Q: What chemical problem does this site on the Wzt C-terminal domain-containing protein pose?

A: It combines strand backbone, which needs hydrogen-bond partners, with nonpolar patches and scattered charges. A binder has to replace the water around the polar groups while covering the greasy ones. Every structure and outcome here is computed, with nothing measured in an assay.

Q: The target sequence is: MDIQIAALCDAATDSHGKLNILGTFDTINAGQLPAVHPQCSIALRLVFNKMEEGHKELKLTFVDEDGKLVMPSIDIPVDVQVPDDTSFISRNFIINIQQLRFERAGHFGIDIALAGHHVGSIPLLVRHTAAAQPPQDA

The starting 64-residue minibinder is: MRRRIYEEPEEGTDWILAYVEEEEEEDGERRFRLHLYRDGNPLVVEIQVKDPNLAEELRRRLRQ

A model of the two together, with the target as the first chain:
Amino acid sequence: MDIQIAALCDAATDSHGKLNILGTFDTINAGQLPAVHPQCSIALRLVFNKMEEGHKELKLTFVDEDGKLVMPSIDIPVDVQVPDDTSFISRNFIINIQQLRFERAGHFGIDIALAGHHVGSIPLLVRHTAAAQPPQDA
Amino acid sequence: MRRRIYEEPEEGTDWILAYVEEEEEEDGERRFRLHLYRDGNPLVVEIQVKDPNLAEELRRRLRQ
């Protein structure tokens, strides 16, 4: 199995198997903490070969630096069938998230697991932007 | 209907699923919108499912 696309983005749609992605990002700048991010999406495109047919579980785990969940884990069933006239099949996944809350700045991540095995991750940096701190240049 | 979404027993409160909304699009796509909260803070997670068999399986899981 290959991850062709894995991103946090502003929005995504699936148009007859074509994944449309608007505004991928890896950083949130927050003027205040805790921060509430009003809307974002996780967009994935996974590619399977014939040796990977069957029922599978896709697990997404969104965690802070300490491994604590930012949101509940998401478990999605996947059924992979690769027709005899193809060598692979692709599956798109879109998860829309509203009111996502970050208690602290730091390094976050979305761990991607398939059939109980870690297969990739999506990084996120949350920064606290202080409005009045001058540069430290001596 | 309320149920626990995740099984990690950390200190503090668990996420509580308040309700689920289902939408069926004209092309058979299903959307499952989960309304959750923890300590009075809301969270909305929406899963889009194109495959009708997987959508039916997910619906069965969310009803239990």

How do they meet?

A: The binder's third strand pairs with target Ile94, Asn96 and Gln98, a loop covers target Val70 to Pro72, and the helix lies over target Pro77. Substitutions in the binder carry forward only when a design is predicted to beat the parent sequence, the best so far.

Q: How does the design with W15L, P42F and K50H fare?

A: It is predicted to fare far worse. In the binder's loops, Leu15 keeps only target Pro72, where tryptophan also covers Val70 and Met71, and His50 loses lysine's hydrogen bond to the target's Asp14 backbone. Strand residue 42 remains peripheral. Lost nonpolar cover is one plausible cause.

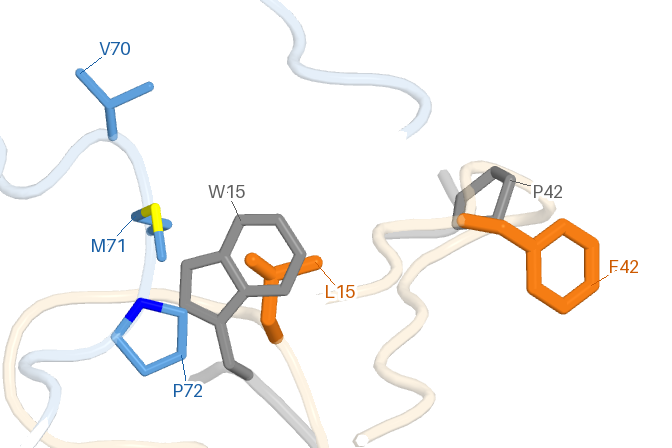
W15L and P42F with target Val70, Met71 and Pro72; old side chains are gray, new ones orange and target residues blue. Here and below, any dashes link polar atoms that lie close in one sampled model; the description keeps to bonds found in a majority of the models.

Q: Up, down or flat for L36Y with V44I?

A: Up, by prediction, and this becomes the parent sequence. Tyr36, on the second strand, still rests against target Pro72, and Ile44, on the third, still pairs with target Gln98. Binder Trp15 gains a hydrogen bond to the target's Val70 backbone. The larger side chains may fit more snugly, though their contributions cannot be separated.

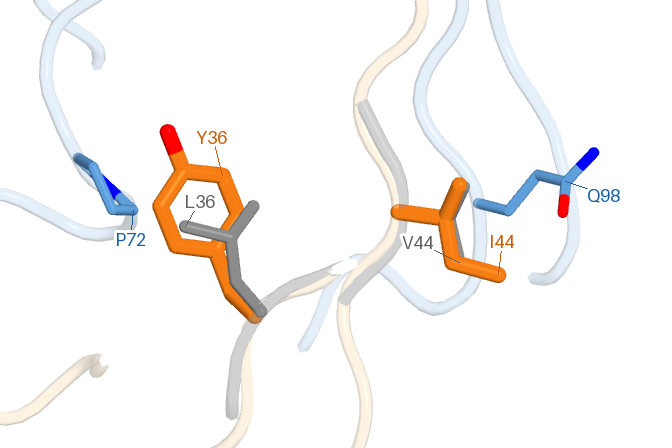
V44I and L36Y with target Pro72 and Gln98.

Q: Would L54F with R61N make the binder better?

A: Probably not; the prediction is worse. On the helix, Leu54 spans target Pro77, Val78 and Asp79, whereas the rigid phenylalanine reaches only Pro77. The short Asn61 gives up arginine's salt bridge to target Glu57.

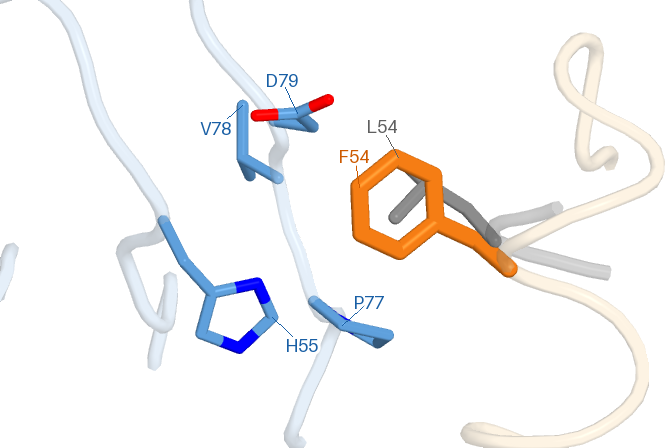
L54F with target His55, Pro77, Val78 and Asp79.

Q: Is G12D with I44K likely to hurt the interaction?

A: Yes, it is predicted to. Loop residue 12 loses its faint touch on target Leu69, and binder Trp15 loses its hydrogen bond. Lys44 keeps the pairing with target Gln98 but lacks isoleucine's beta-branching, which generally stabilizes strands.

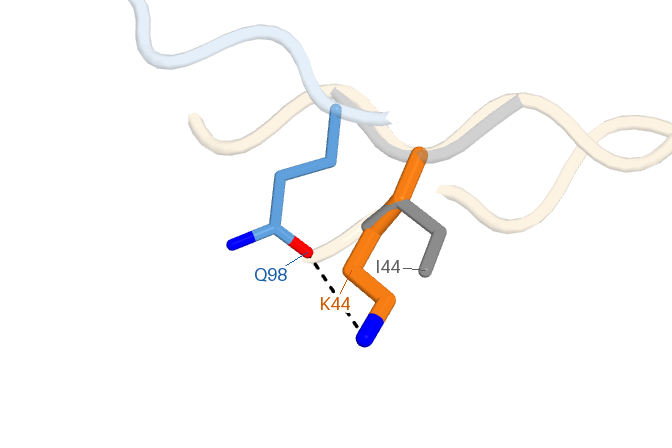
I44K with target Gln98.

Q: How does I44L with L54F compare with the parent sequence?

A: It fares worse in the prediction. Leu44 keeps target Gln98, while Phe54 touches target Ile76 and Pro77 but abandons Val78 and Asp79. Both phenylalanine designs decline, suggesting a poor fit for the ring, although neither isolates it.

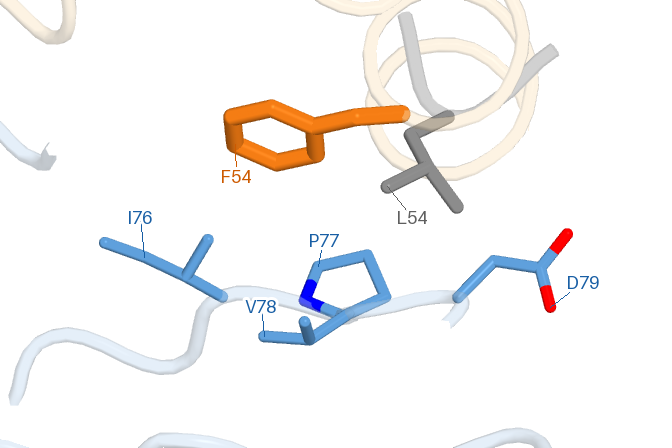
L54F with target Ile76, Pro77, Val78 and Asp79.

Q: Which way does binding move with L54Q and L58I?

A: The prediction is flat. Gln54 trades leucine's packing for a hydrogen bond to the target's Pro77 backbone, and Ile58, a helical turn along, settles against that proline. Position 54 apparently need not be hydrophobic.

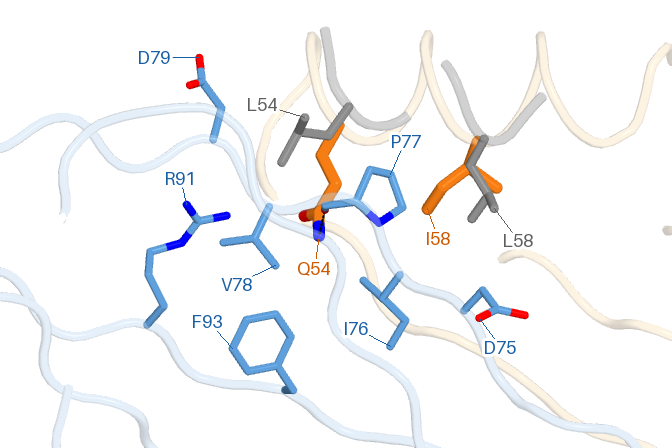
L54Q and L58I with target Asp75 to Asp79, Arg91 and Phe93.

Q: Would W15D, Y36Q and E46D improve the binder?

A: Probably not; it is predicted to be far worse. Both aromatics over target Pro72 are gone, and the strand side chain that hydrogen-bonds to target Asn96 is shortened. No reliable bound arrangement emerges, so the new contacts are unknown.

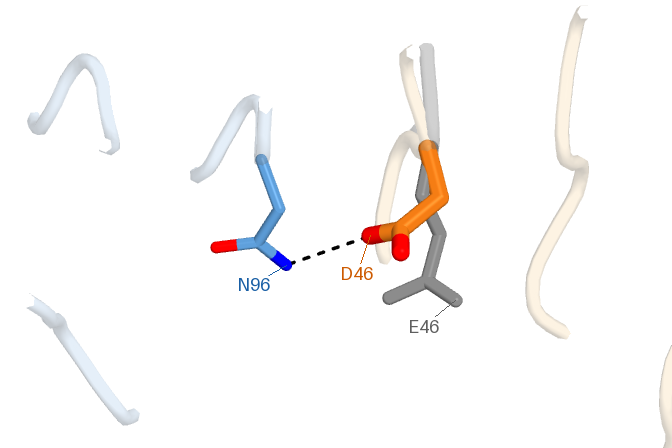
E46D with target Asn96.

Q: Are L54N and R61M likely to do harm?

A: No, predicted binding stays about the same. Asn54 touches only target Pro77. Met61 loses the salt bridge to target Glu57 but lies against target Asp75 and Pro77, which may compensate.

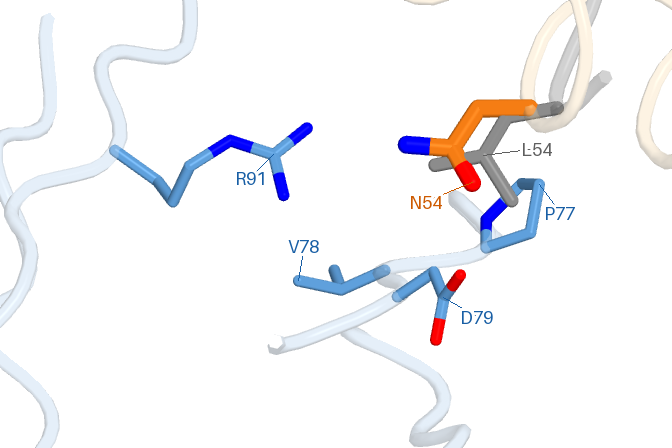
L54N with target Pro77, Val78, Asp79 and Arg91.

Q: How do L43F, I44R and K50N fare?

A: Far worse, as modelled. On the pairing strand, Phe43 leaves leucine's partner, target Met71, for Pro72 and Gln99. Arg44 adds a hydrogen bond to target Gln98, and Asn50 adds one to target Asp14. These may not repay the disturbed packing and the loss of binder Trp15's hydrogen bond.

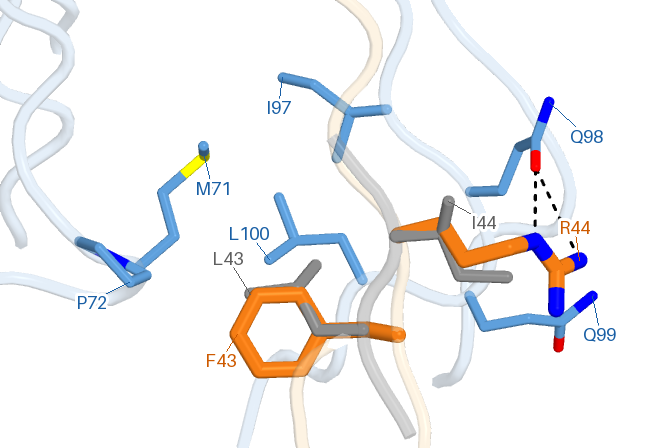
L43F and I44R with target Met71, Pro72 and Ile97 to Leu100.

Q: Up, down or flat for N41L, Q48G and L58Q?

A: Flat, in the prediction. At opposite ends of the pairing strand, Leu41 still touches target Arg101 without asparagine's hydrogen bond, and Gly48 loses most contact with target Ile94. Gln58 gains a hydrogen bond to the target's Asp75 backbone, perhaps offsetting those losses.

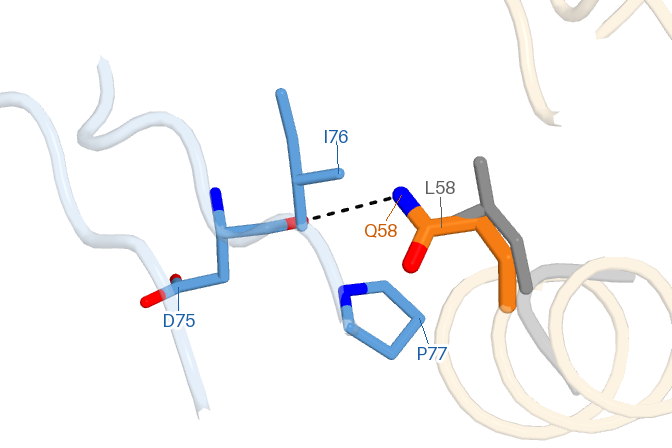
L58Q with target Asp75, Ile76 and Pro77.

Q: Would T13S, I16Q and I44P make a better binder?

A: Probably not; the modelled result is far worse. In the loop, Ser13 lacks threonine's methyl and loses target Leu69. First-strand residue 16 has no lasting target contact either way. Pro44 keeps a backbone bond to target Gln98, but proline has no amide hydrogen and may strain the strand.

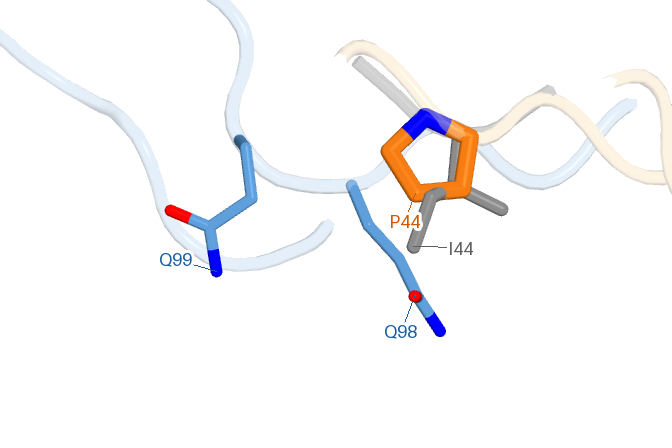
I44P with target Gln98 and Gln99.

Q: Are Q48H, L54E and E57K likely to hurt?

A: No, they are predicted to help, and this becomes the parent sequence. Glu54 retains leucine's packing while adding a salt bridge to target Arg91 and a hydrogen bond to the target's Asp79 backbone. Binder Lys57 keeps its hydrogen bond to target His55 and adds a salt bridge to Asp79. His48 stays against target Ile94, pairs with its backbone and hydrogen-bonds to target Asn96. Complementary charges plausibly contribute, but the three share the credit.

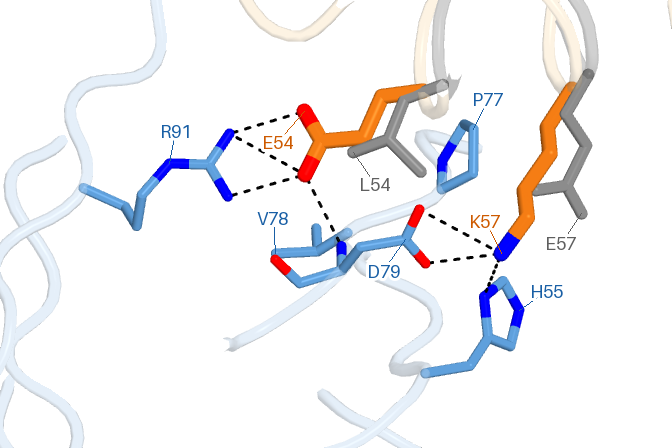
L54E and E57K with target His55, Pro77, Val78, Asp79 and Arg91.

Q: How does E46S with E54Y fare against that parent sequence?

A: It is predicted to fare worse. Ser46 keeps its backbone pairing with target Asn96 but loses the side-chain hydrogen bond. Tyr54 touches target Pro77 and bonds to the Asp75 backbone, forfeiting the Arg91 salt bridge and the Val78 and Asp79 contacts.

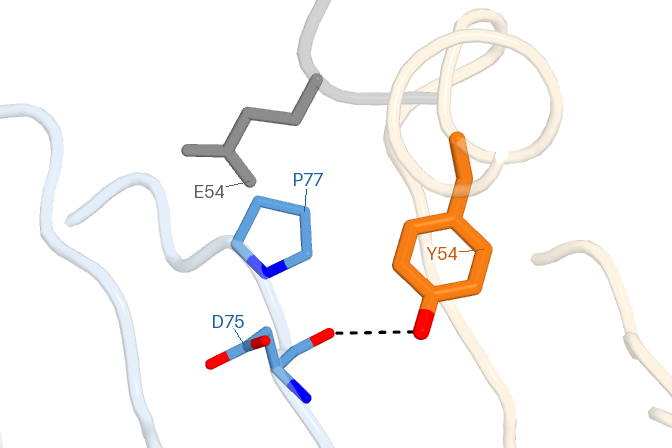
E54Y with target Asp75 and Pro77, the old binder laid onto the new pose.

Q: Which way for R38S, E54R and R61H?

A: Far down, by prediction. Arg54 puts a positive charge beside target Arg91, probably turning attraction into repulsion. Ser38, on the second strand, escapes the like charge of target Arg101 but loses a salt bridge to target Glu103. His61 loses the bridge to target Glu57 and only grazes Asp75.

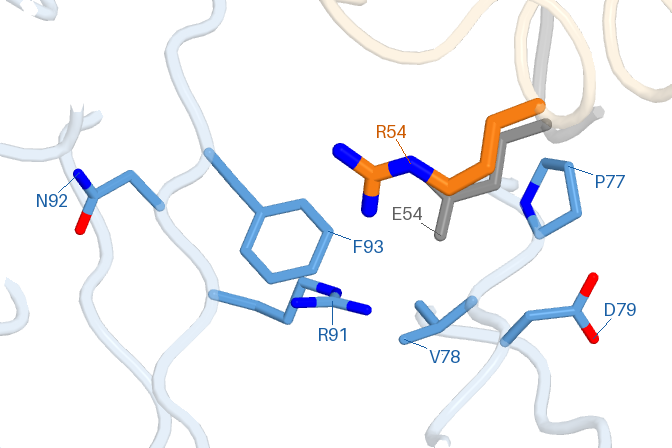
E54R with target Pro77 to Asp79 and Arg91 to Phe93.

Q: Would E10H, W15T and H48K be an improvement?

A: Probably not; predicted binding is far worse. Loop residues His10 and Thr15 still touch target Pro72, but tryptophan's bond to the target's Val70 backbone disappears. Lys48 only brushes target Ile94 and Asn96. Every design replacing binder Trp15 falls steeply, though always alongside other substitutions.

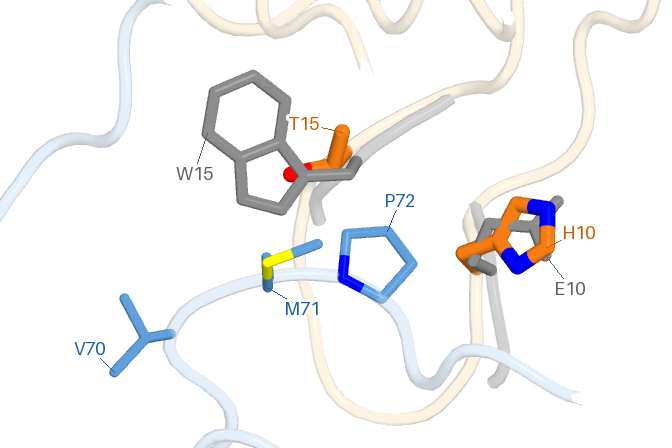
W15T and E10H with target Val70, Met71 and Pro72.

Q: Is G12Q with P42V likely to weaken the interaction?

A: No, the prediction is about unchanged. Binder residues 12 and 42 only skim target Leu69 and Gln99, before and after. Binder Trp15 loses its hydrogen bond here too, so its bulk may matter more than that bond.

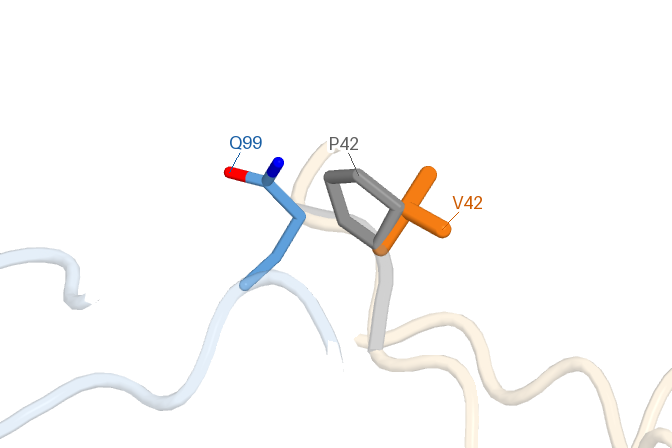
P42V with target Gln99.

Q: How do G12Q, I16T and E56A fare?

A: About equally, as computed. Gln12 drifts from target Leu69, while binder residue 16 and helix residue 56 have no persistent target contact in either form, leaving little to lose.

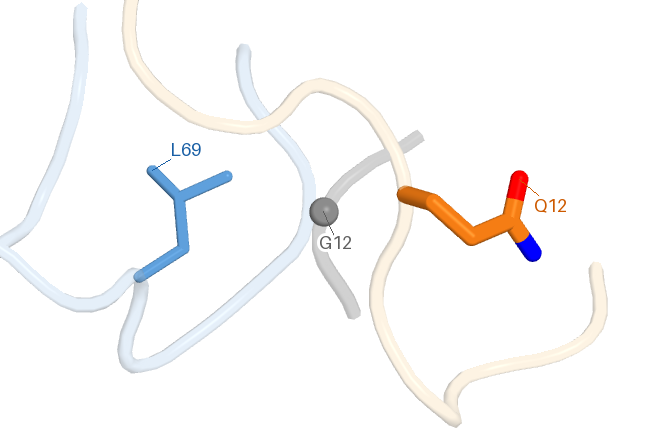
G12Q with target Leu69.

Q: Up, down or flat for I44A, N53K and R61I?

A: Down, in the prediction. Ala44 still pairs with target Gln98 but favors strands less than isoleucine. On the helix, Lys53 only grazes target Asp79 and Gln81, and Ile61 trades arginine's bonds to target Glu57 and Asp75 for contact with Pro77. Binder Lys57 also loses its salt bridge.

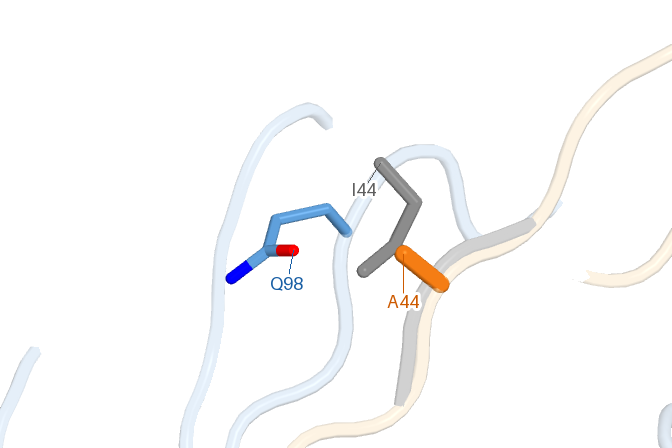
I44A with target Gln98.

Q: Would G12Q with H48V make the binder better?

A: Probably not; predicted binding looks unchanged. Gln12 again leaves target Leu69. Val48 keeps the pairing and packing with target Ile94 without histidine's bond to Asn96, suggesting that bond is dispensable.

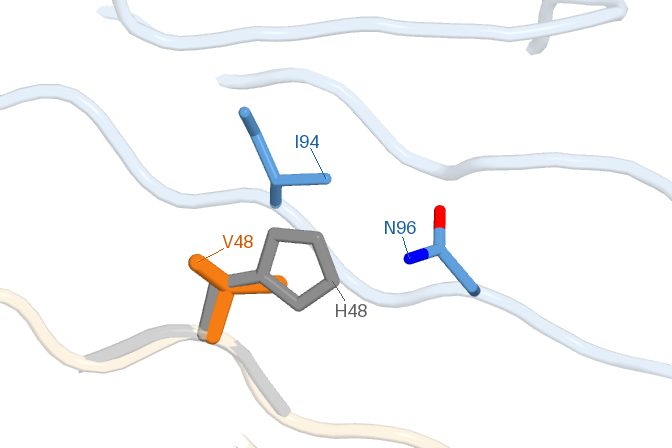
H48V with target Ile94 and Asn96.

Q: Which design is best overall?

A: The one carrying L36Y, V44I, Q48H, L54E and E57K, predicted to be far better than the start, with a confidently modelled interface.

Its sequence is: MRRRIYEEPEEGTDWILAYVEEEEEEDGERRFRLHYYRDGNPLIVEIHVKDPNEAEKLRRRLRQ

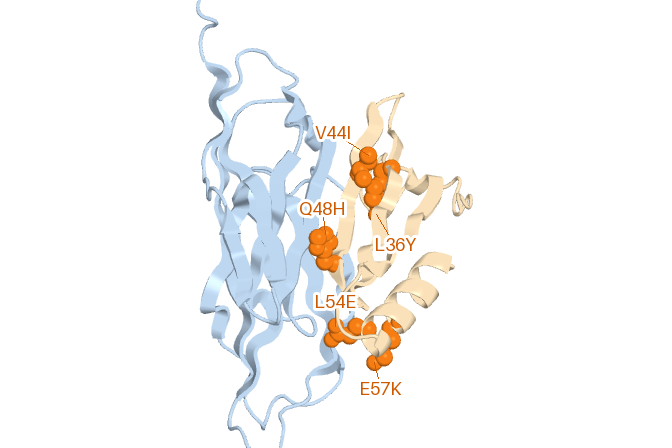
The final complex, with the target pale blue, the binder pale orange and side chains that differ from the start as orange spheres.

Q: What does this target want from a binder?

A: The predictions favor a strand paired with target Ile94, Asn96 and Gln98, with beta-branched isoleucine at binder position 44 and glutamate at 46. They favor aromatic Trp15 and Tyr36 over target Pro72, and aliphatic binder residues 43, 45 and 47 against target Met71, Ile74 and Ile76. Around target Pro77, they favor long, charged helix side chains: Glu54 toward target Arg91, Lys57 toward target Asp79 and Arg61 toward target Glu57, although methionine at 61 is tolerated in one design.

They disfavor shrinking binder Trp15, putting unbranched side chains, leucine or proline at 44, and placing an aromatic ring or positive charge at 54. Binder positions 12, 56 and 58 look more forgiving. Because the substitutions always come in groups, each single-position preference remains an inference.